Side-chain swaps in a minibinder against a Paenibacillus STAS/SEC14 protein

The target was a STAS/SEC14 domain-containing protein from Paenibacillus.

Target sequence: MILFDSKHGEVAWDEELKAVIIEWKGFAYGEEFQLIMLKGIEWIKKMKSNRLLMDARKGSAIKPDDQEWIARHFVQRAYGNGLRHFAMVLPQSMIAKLSLDRAVNQLGVLPYQLVNFSDMKEARHWVAETPAVAKAN

Starting binder sequence: SPEIEYDDGSYSMEELDEIFQEIVKNKSLTKTLEVKIITPAGTTFRAVLIPKDGIITVELYDEKGENVLNVSAN

Modelled complex:
Amino acid sequence: MILFDSKHGEVAWDEELKAVIIEWKGFAYGEEFQLIMLKGIEWIKKMKSNRLLMDARKGSAIKPDDQEWIARHFVQRAYGNGLRHFAMVLPQSMIAKLSLDRAVNQLGVLPYQLVNFSDMKEARHWVAETPAVAKAN
Amino acid sequence: SPEIEYDDGSYSMEELDEIFQEIVKNKSLTKTLEVKIITPAGTTFRAVLIPKDGIITVELYDEKGENVLNVSAN
């Protein structure tokens, strides 16, 4: 089910995986990049999921200011919205990989699990086996 | 002004990545190279590939001249 669609990215709900899927379609940066990221975790909360699959295979670089925004703002908000298991399917582009490496290196210790994959099938399999939303005691 | 080589063609982001990979692999860039990038969405960028001390840097500038990408490899 498509939840949000733009020319540089799509946010969808996968009923089989019980996961939000973000698909990058090119080089988004600034306001559009941040909006797509925030839509993804908005729907994590609305669907009461803890699973995000980010398909970055056709994605591009991450603008330096957006790398800082991820570290300072996105990570805490994602965790607060319920994110616990984050699968990243890596971009094919060398430029995008180098940019992603720089972004990830700024994050330090994450409050949720982030795992990288080169293969969409492996990422989907991994997501399907992550623990369901746990009840607080 | 530093000597810059200009390419008259327009390239996709994928083609820029292929150019970068080939240059890094072959160590084949000796002068700064400037190319125009056009995305499927119609957005344009000025891409500048800079050889310095064995490192190739890619810088991307939007239509307002703002730097939106800076990555390097050797």

Every structure and every effect on binding described here was predicted by computer, and none was measured.

1. The first variant changed the starting binder's methionine 13 to isoleucine and aspartate 62 to glutamine, and the modelled interface deteriorated severely. Met13, in the helix, had only grazed the target's Ser60, and Asp62, in a loop, had brushed the target's Tyr29. The variant could not be placed reliably on the target. Such faint contacts did not explain the loss, and neither swap could be singled out.

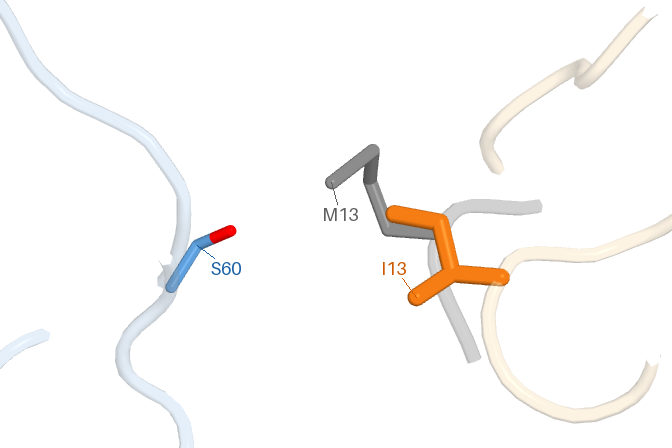
Methionine 13 to isoleucine beside the target's Ser60, with the old side chain in gray, the new one in orange and target residues in blue. Throughout, dashed lines are the polar contacts of just the one model drawn; the discussion ignores those that don't recur across predictions.

2. With phenylalanine 20 changed to leucine and leucine 33 to lysine, the binder was predicted to bind far more weakly, and no dependable pose emerged. Phe20 had rested against the target's Met94, Ile95 and Leu98, a hydrophobic patch that a smaller leucine might cover less well. Leu33, in the first strand, had no lasting target contact, but a charge there might have disturbed the binder's fold.

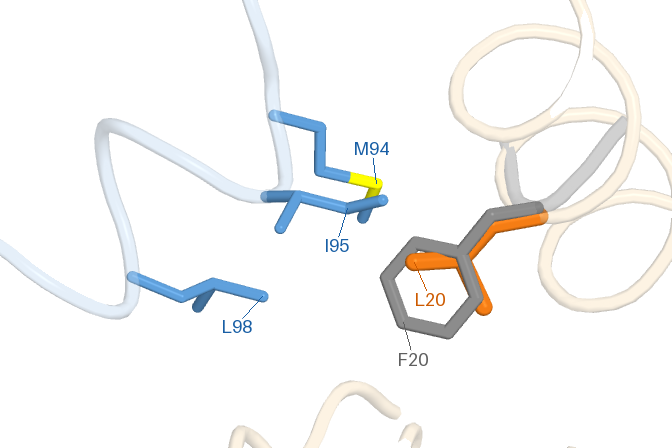
Phenylalanine 20 to leucine, with the target's Met94, Ile95 and Leu98.

3. Swapping valine 71 to alanine was computed to be unfavorable. From the fourth strand, Val71 had packed against the target's helical residues Ile95, Leu98 and Ser99, whereas alanine kept only Ile95. The binder's Val58 came into contact with Ile95, but its Asn70 lost a backbone hydrogen bond to the target's Arg102. A lone methyl group was probably too small for this site.

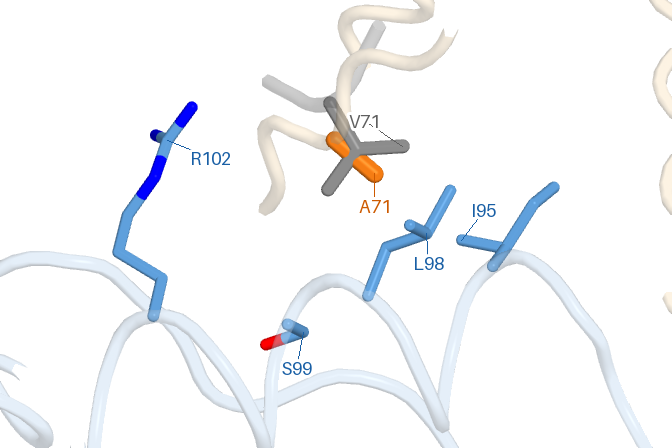
Valine 71 to alanine, with the target's Ile95, Leu98, Ser99 and Arg102.

4. Changing asparagine 70 to glutamine was predicted to be neutral. Both residues made the same hydrogen bond to the target's Arg102 through their backbone, which may explain why a longer side chain mattered so little. The starting design remained the template, the best design so far and the basis for the next variant.

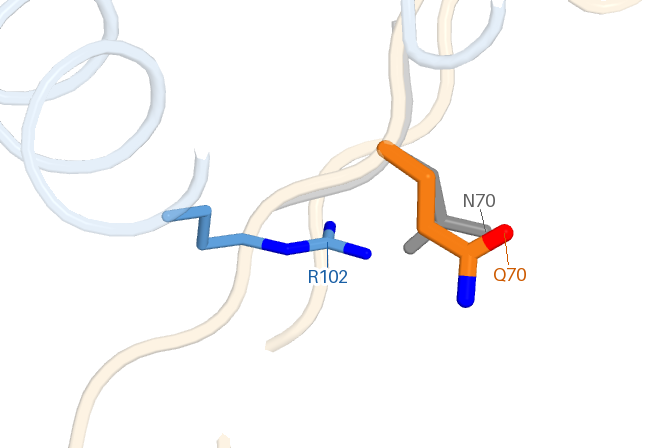
Asparagine 70 to glutamine, with the target's Arg102.

5. The swap of asparagine 67 to leucine left the modelled interface essentially unchanged. This loop residue barely reached the target's Lys63 in either form, so the added hydrophobic surface apparently found little to cover. The swap was not kept.

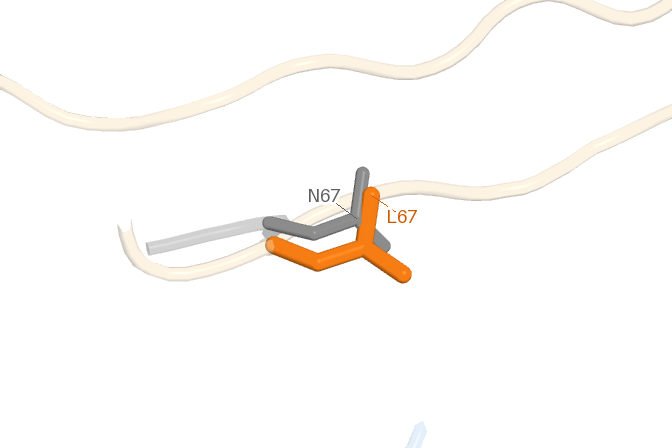
Asparagine 67 to leucine, with no target residue near enough to be drawn.

6. A variant combining alanine 47 to glycine with asparagine 67 to leucine was predicted to bind far more tightly. Position 47, in the second strand, had no persistent target contact before or after. Leu67 lightly touched the target's Pro64 as well as Lys63, and the binder's Glu66 now packed against Lys63. These small changes hardly explained so large a gain. Since Leu67 alone had been neutral, Gly47 or the combination seemed responsible, perhaps by letting the sheet settle differently. Both swaps entered the template.

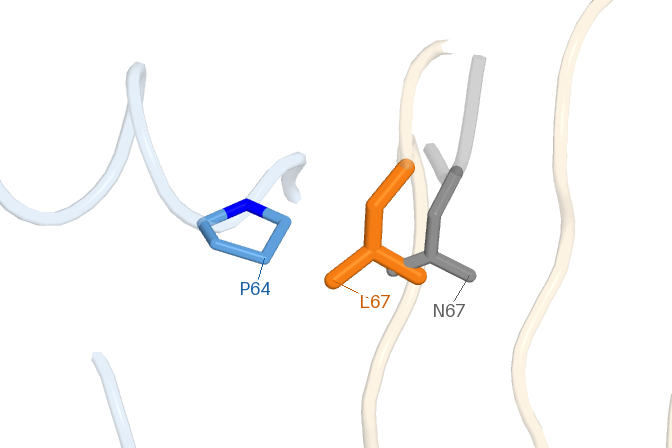
Asparagine 67 to leucine, with the target's Pro64.

7. Changing valine 24 to threonine together with alanine 73 to methionine made the binder much less likely to bind, by the model. The helix residue Val24 had skimmed the target's Met94, and threonine no longer held that contact. At the end of the fourth strand, Met73 packed against the target's Met94 and Leu98, which alanine had scarcely reached. Added packing thus did not guarantee a better design, though the two swaps could not be judged separately.

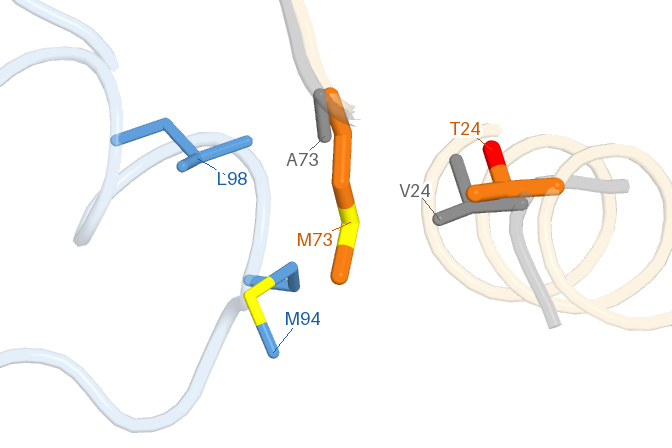
Alanine 73 to methionine and valine 24 to threonine, with the target's Met94 and Leu98.

8. Valine 71 to alanine, made on the current template, was predicted to be deleterious. This time alanine kept only the target's Leu98, giving up Ile95 and Ser99, and the bond from the binder's Asn70 to the target's Arg102 again disappeared. The binder's Met13 and Leu69 gained contact with the target's Phe27, and its Val58 with Ile95, without making up the loss. The repeat supported the idea that position 71 needed valine's bulk.

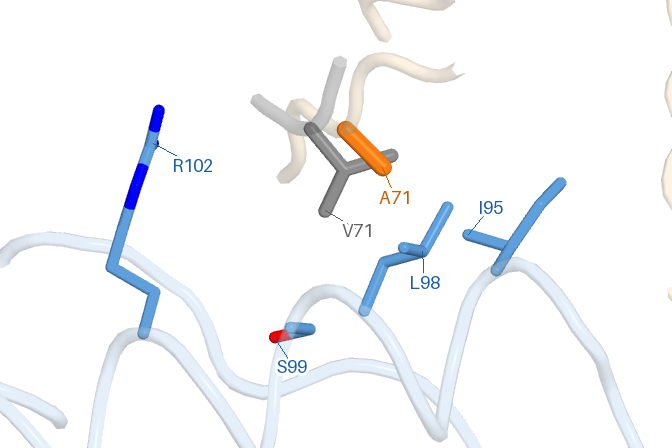
Valine 71 to alanine, shown with the target's Ile95, Leu98, Ser99 and Arg102.

9. When serine 72 was changed to tyrosine, the modelled interface deteriorated. Serine, in the fourth strand, had made glancing contact with the target's Leu98, and the much larger ring only brushed Leu98 and Arg102. The binder's Met13 also packed against the target's Phe27. The ring found no snug site, but the contacts gave no clear reason for the decline.

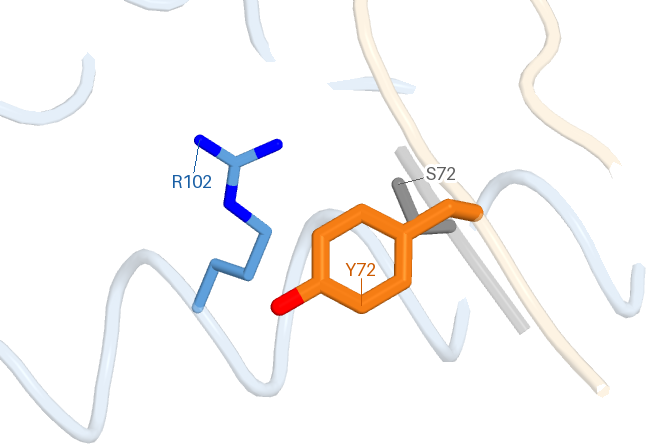
Serine 72 to tyrosine, with the target's Arg102.

10. The single swap of aspartate 62 to glutamate was computed to be highly unfavorable, leaving no trustworthy pose. The charge was unchanged, and Asp62 had barely met the target's Tyr29. Aspartate often stabilizes tight turns by hydrogen bonding to nearby backbone, so a longer side chain may have unsettled the binder's loop. That would also fit the glutamine in variant 1.

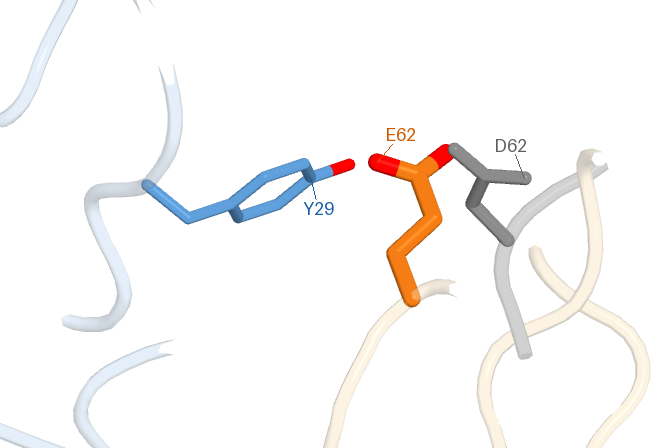
Aspartate 62 to glutamate, overlaid on the template's pose, with the target's Tyr29.

11. The binder carrying glutamine 21 to tryptophan and valine 24 to tyrosine was predicted to bind much more weakly. Trp21 packed against the target's Met94, as glutamine had, and Tyr24 turned a faint touch on Met94 into full contact. The binder's Val58 gained the target's Ile95, while its Glu66 stopped packing on the target's Lys63. Two large rings on one face of the helix may have crowded Met94 and shifted the binder.

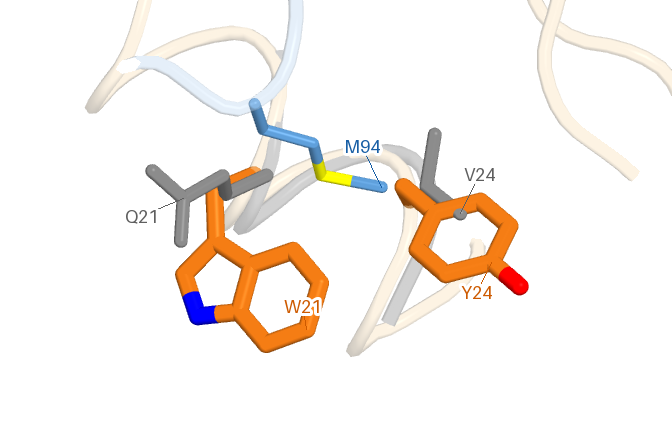
Glutamine 21 to tryptophan and valine 24 to tyrosine, with the target's Met94.

12. Swapping leucine 16 to methionine and valine 71 to tyrosine was predicted to be strongly deleterious, and the complex had no reliable arrangement. Leu16, from the helix, and Val71, from the sheet, had both leaned on the target's Ile95. Tyrosine may have been too large for the space valine filled against the target's helix, although a contribution from the more flexible Met16 could not be excluded.

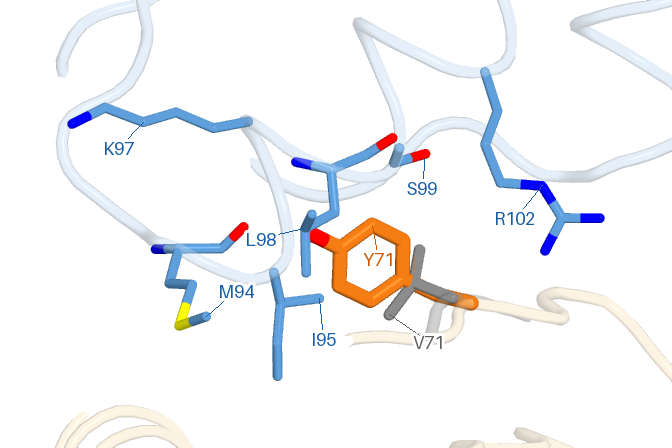
Valine 71 to tyrosine, overlaid on the template's pose, with the target's Met94, Ile95, Lys97, Leu98, Ser99 and Arg102.

13. With leucine 67 changed to glutamate and valine 68 to alanine, the modelled interface deteriorated sharply. Val68, in the fourth strand, had packed against the target's Phe27, Tyr29 and Lys63, but alanine reached only Lys63. Glu67 kept just a light touch on the target's Pro64. The binder's Glu66 lost its packing and salt bridge with Lys63, and its Asp17 stopped packing on the target's Ile95, though its Met13 gained Phe27. Uncovering the aromatic rings was a plausible cause, but the new charge could also have mattered.

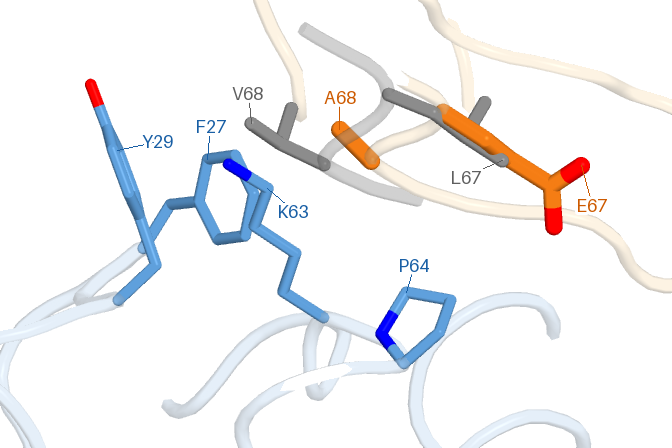
Valine 68 to alanine and leucine 67 to glutamate, with the target's Phe27, Tyr29, Lys63 and Pro64.

14. Valine 71 to asparagine made binding far less likely, by the model. Asparagine still packed on the target's Leu98 and formed hydrogen bonds to Ser99 and the backbone of Ile95. Elsewhere, the binder's Val58 gained contact with Ile95 and its Glu66 lost packing on the target's Lys63. The new bonds probably could not repay the cost of stripping water from an amide in a largely hydrophobic site.

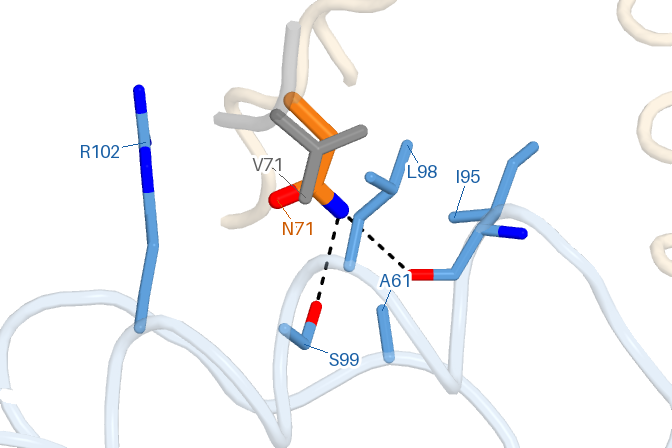
Valine 71 to asparagine, with the target's Ala61, Ile95, Leu98, Ser99 and Arg102.

15. On its own, valine 68 to alanine was computed to be very unfavorable. Position 68 again lost the target's Phe27 and Tyr29, the binder's Glu66 let go of the target's Lys63, and its Asp17 lost packing on the target's Ile95. A new salt bridge from the binder's Asp62 to Lys63 and contact between its Met13 and Phe27 did not compensate. This swap was therefore enough to produce a loss like that in variant 13, probably by leaving a hydrophobic gap.

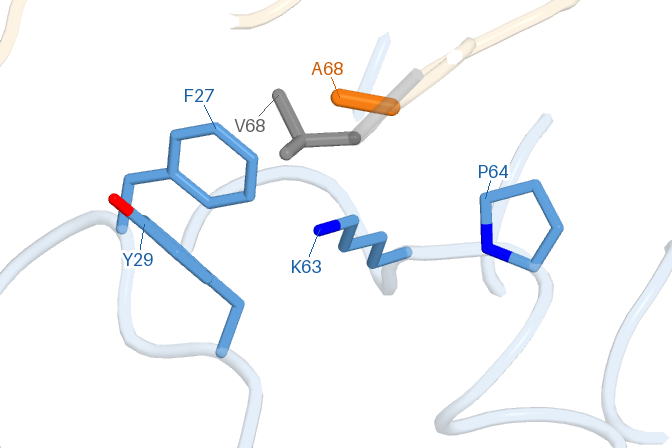
Valine 68 to alanine, with the target's Phe27, Tyr29, Lys63 and Pro64.

16. A variant with only valine 24 to tyrosine was predicted to bind more weakly. The ring packed against the target's Met94, where valine had barely reached, and the binder's Met13 met the target's Phe27. These added contacts did not explain the loss. It was smaller than in variant 11, suggesting that Trp21 had added to the damage there.

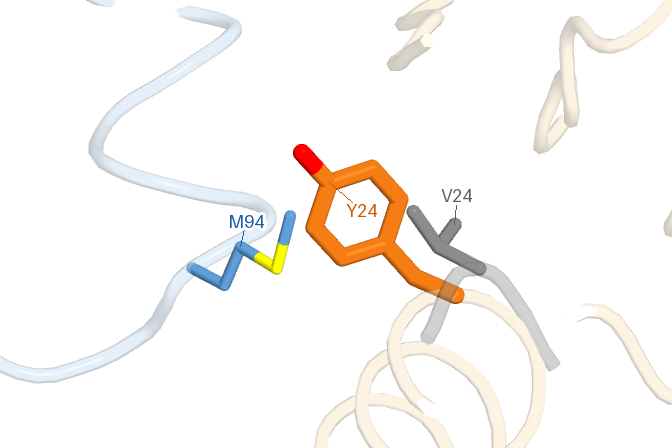
Valine 24 to tyrosine, with the target's Met94.

17. When valine 68 was changed to methionine, the modelled interface improved. Methionine kept valine's contacts with the target's Phe27, Tyr29 and Lys63, and the binder's neighboring Leu67 now packed properly against the target's Pro64. A longer, flexible side chain whose sulfur pairs well with aromatic rings may have filled the space that alanine left open, and done so better than valine. This variant became the template.

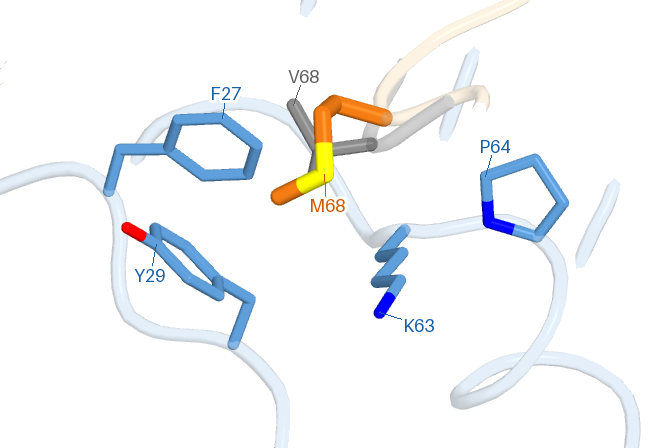
Valine 68 to methionine, with the target's Phe27, Tyr29, Lys63 and Pro64.

18. Changing leucine 60 to arginine along with alanine 73 to proline was predicted to be severely deleterious, with no credible pose. In the template, Leu60 of the third strand lightly touched the target's Phe27, and Ala73 grazed the target's Met94 and Leu98. Arginine brought a charge toward hydrophobic surface, while proline removed a backbone hydrogen bond donor from a strand. Either could have been responsible.

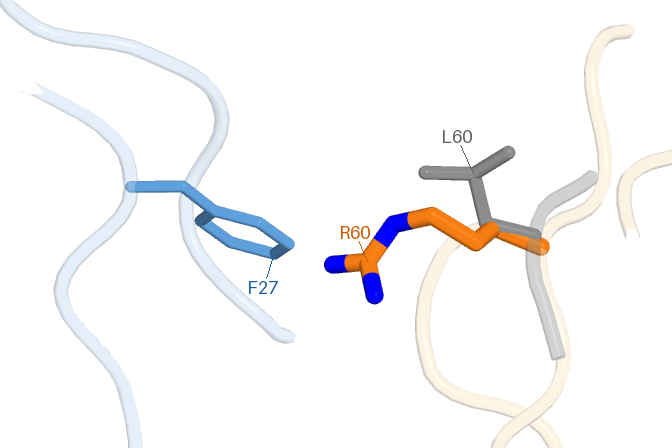
Leucine 60 to arginine, overlaid on the template's pose, with the target's Phe27.

19. The swap of glutamate 66 to alanine was predicted to be neutral. Glutamate, in a loop, had packed against the target's Lys63 and formed a salt bridge with it, but had also sat near the target's negatively charged Asp65. Alanine made no lasting contact, and the binder's Met68 lost its packing on the target's Phe27. Relief of the repulsion may have offset these losses. The template was retained.

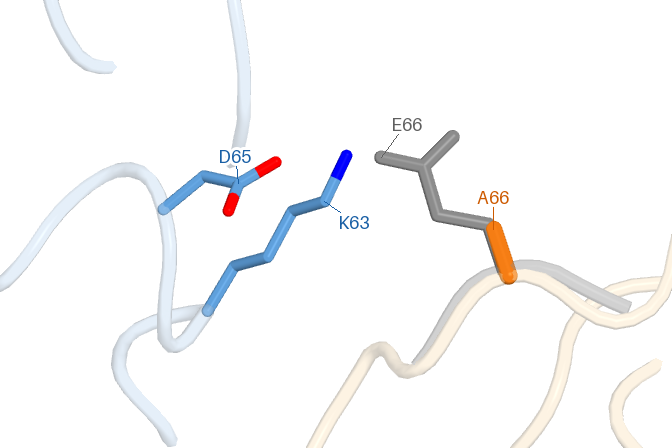
Glutamate 66 to alanine, with the target's Lys63 and Asp65.

The best design overall was variant 17, which carried alanine 47 to glycine, asparagine 67 to leucine and valine 68 to methionine. It was predicted to bind far more tightly than the starting design, with a confidently modelled interface.

Final binder sequence: SPEIEYDDGSYSMEELDEIFQEIVKNKSLTKTLEVKIITPAGTTFRGVLIPKDGIITVELYDEKGELMLNVSAN

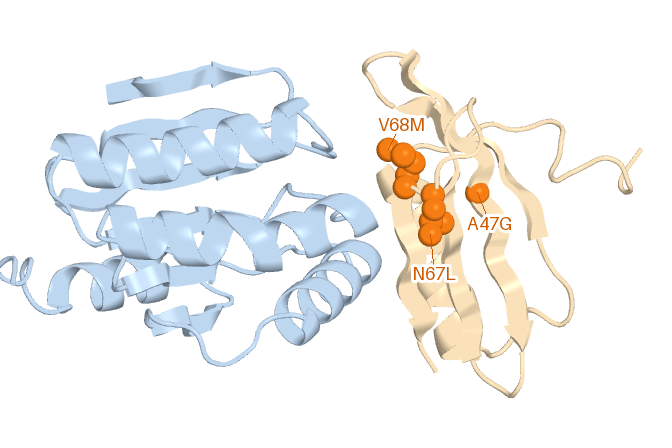
The final complex, with the target in pale blue, the binder in pale orange and the side chains that differ from the start as orange spheres.

The predictions favored a binder that covered two hydrophobic regions of the target with well-fitted side chains. At the target helix bearing Met94, Ile95 and Leu98, they favored a compact, nonpolar valine at binder position 71 over alanine or asparagine. The binder's Leu16, Phe20, Gln21 and Leu69 also packed on this helix, its Asp17 hydrogen bonded to the target's Ser93 and the backbone of Met94 and Ile95, and its Asn70 backbone bonded to the target's Arg102. Of these, only Asn70 was swapped alone, and it tolerated glutamine.

At the target's Phe27, Tyr29 and Lys63, beside the binder's Phe45, the predictions favored a substantial hydrophobic residue at binder position 68, with methionine ahead of valine and alanine far behind. They also favored Gly47 together with Leu67, and a short aspartate at position 62, while the salt bridge from position 66 appeared dispensable. They disfavored shrinking the side chains at 68 and 71, putting an amide at 71, and adding tyrosine at the peripheral positions 24 and 72, even where such swaps created new contacts.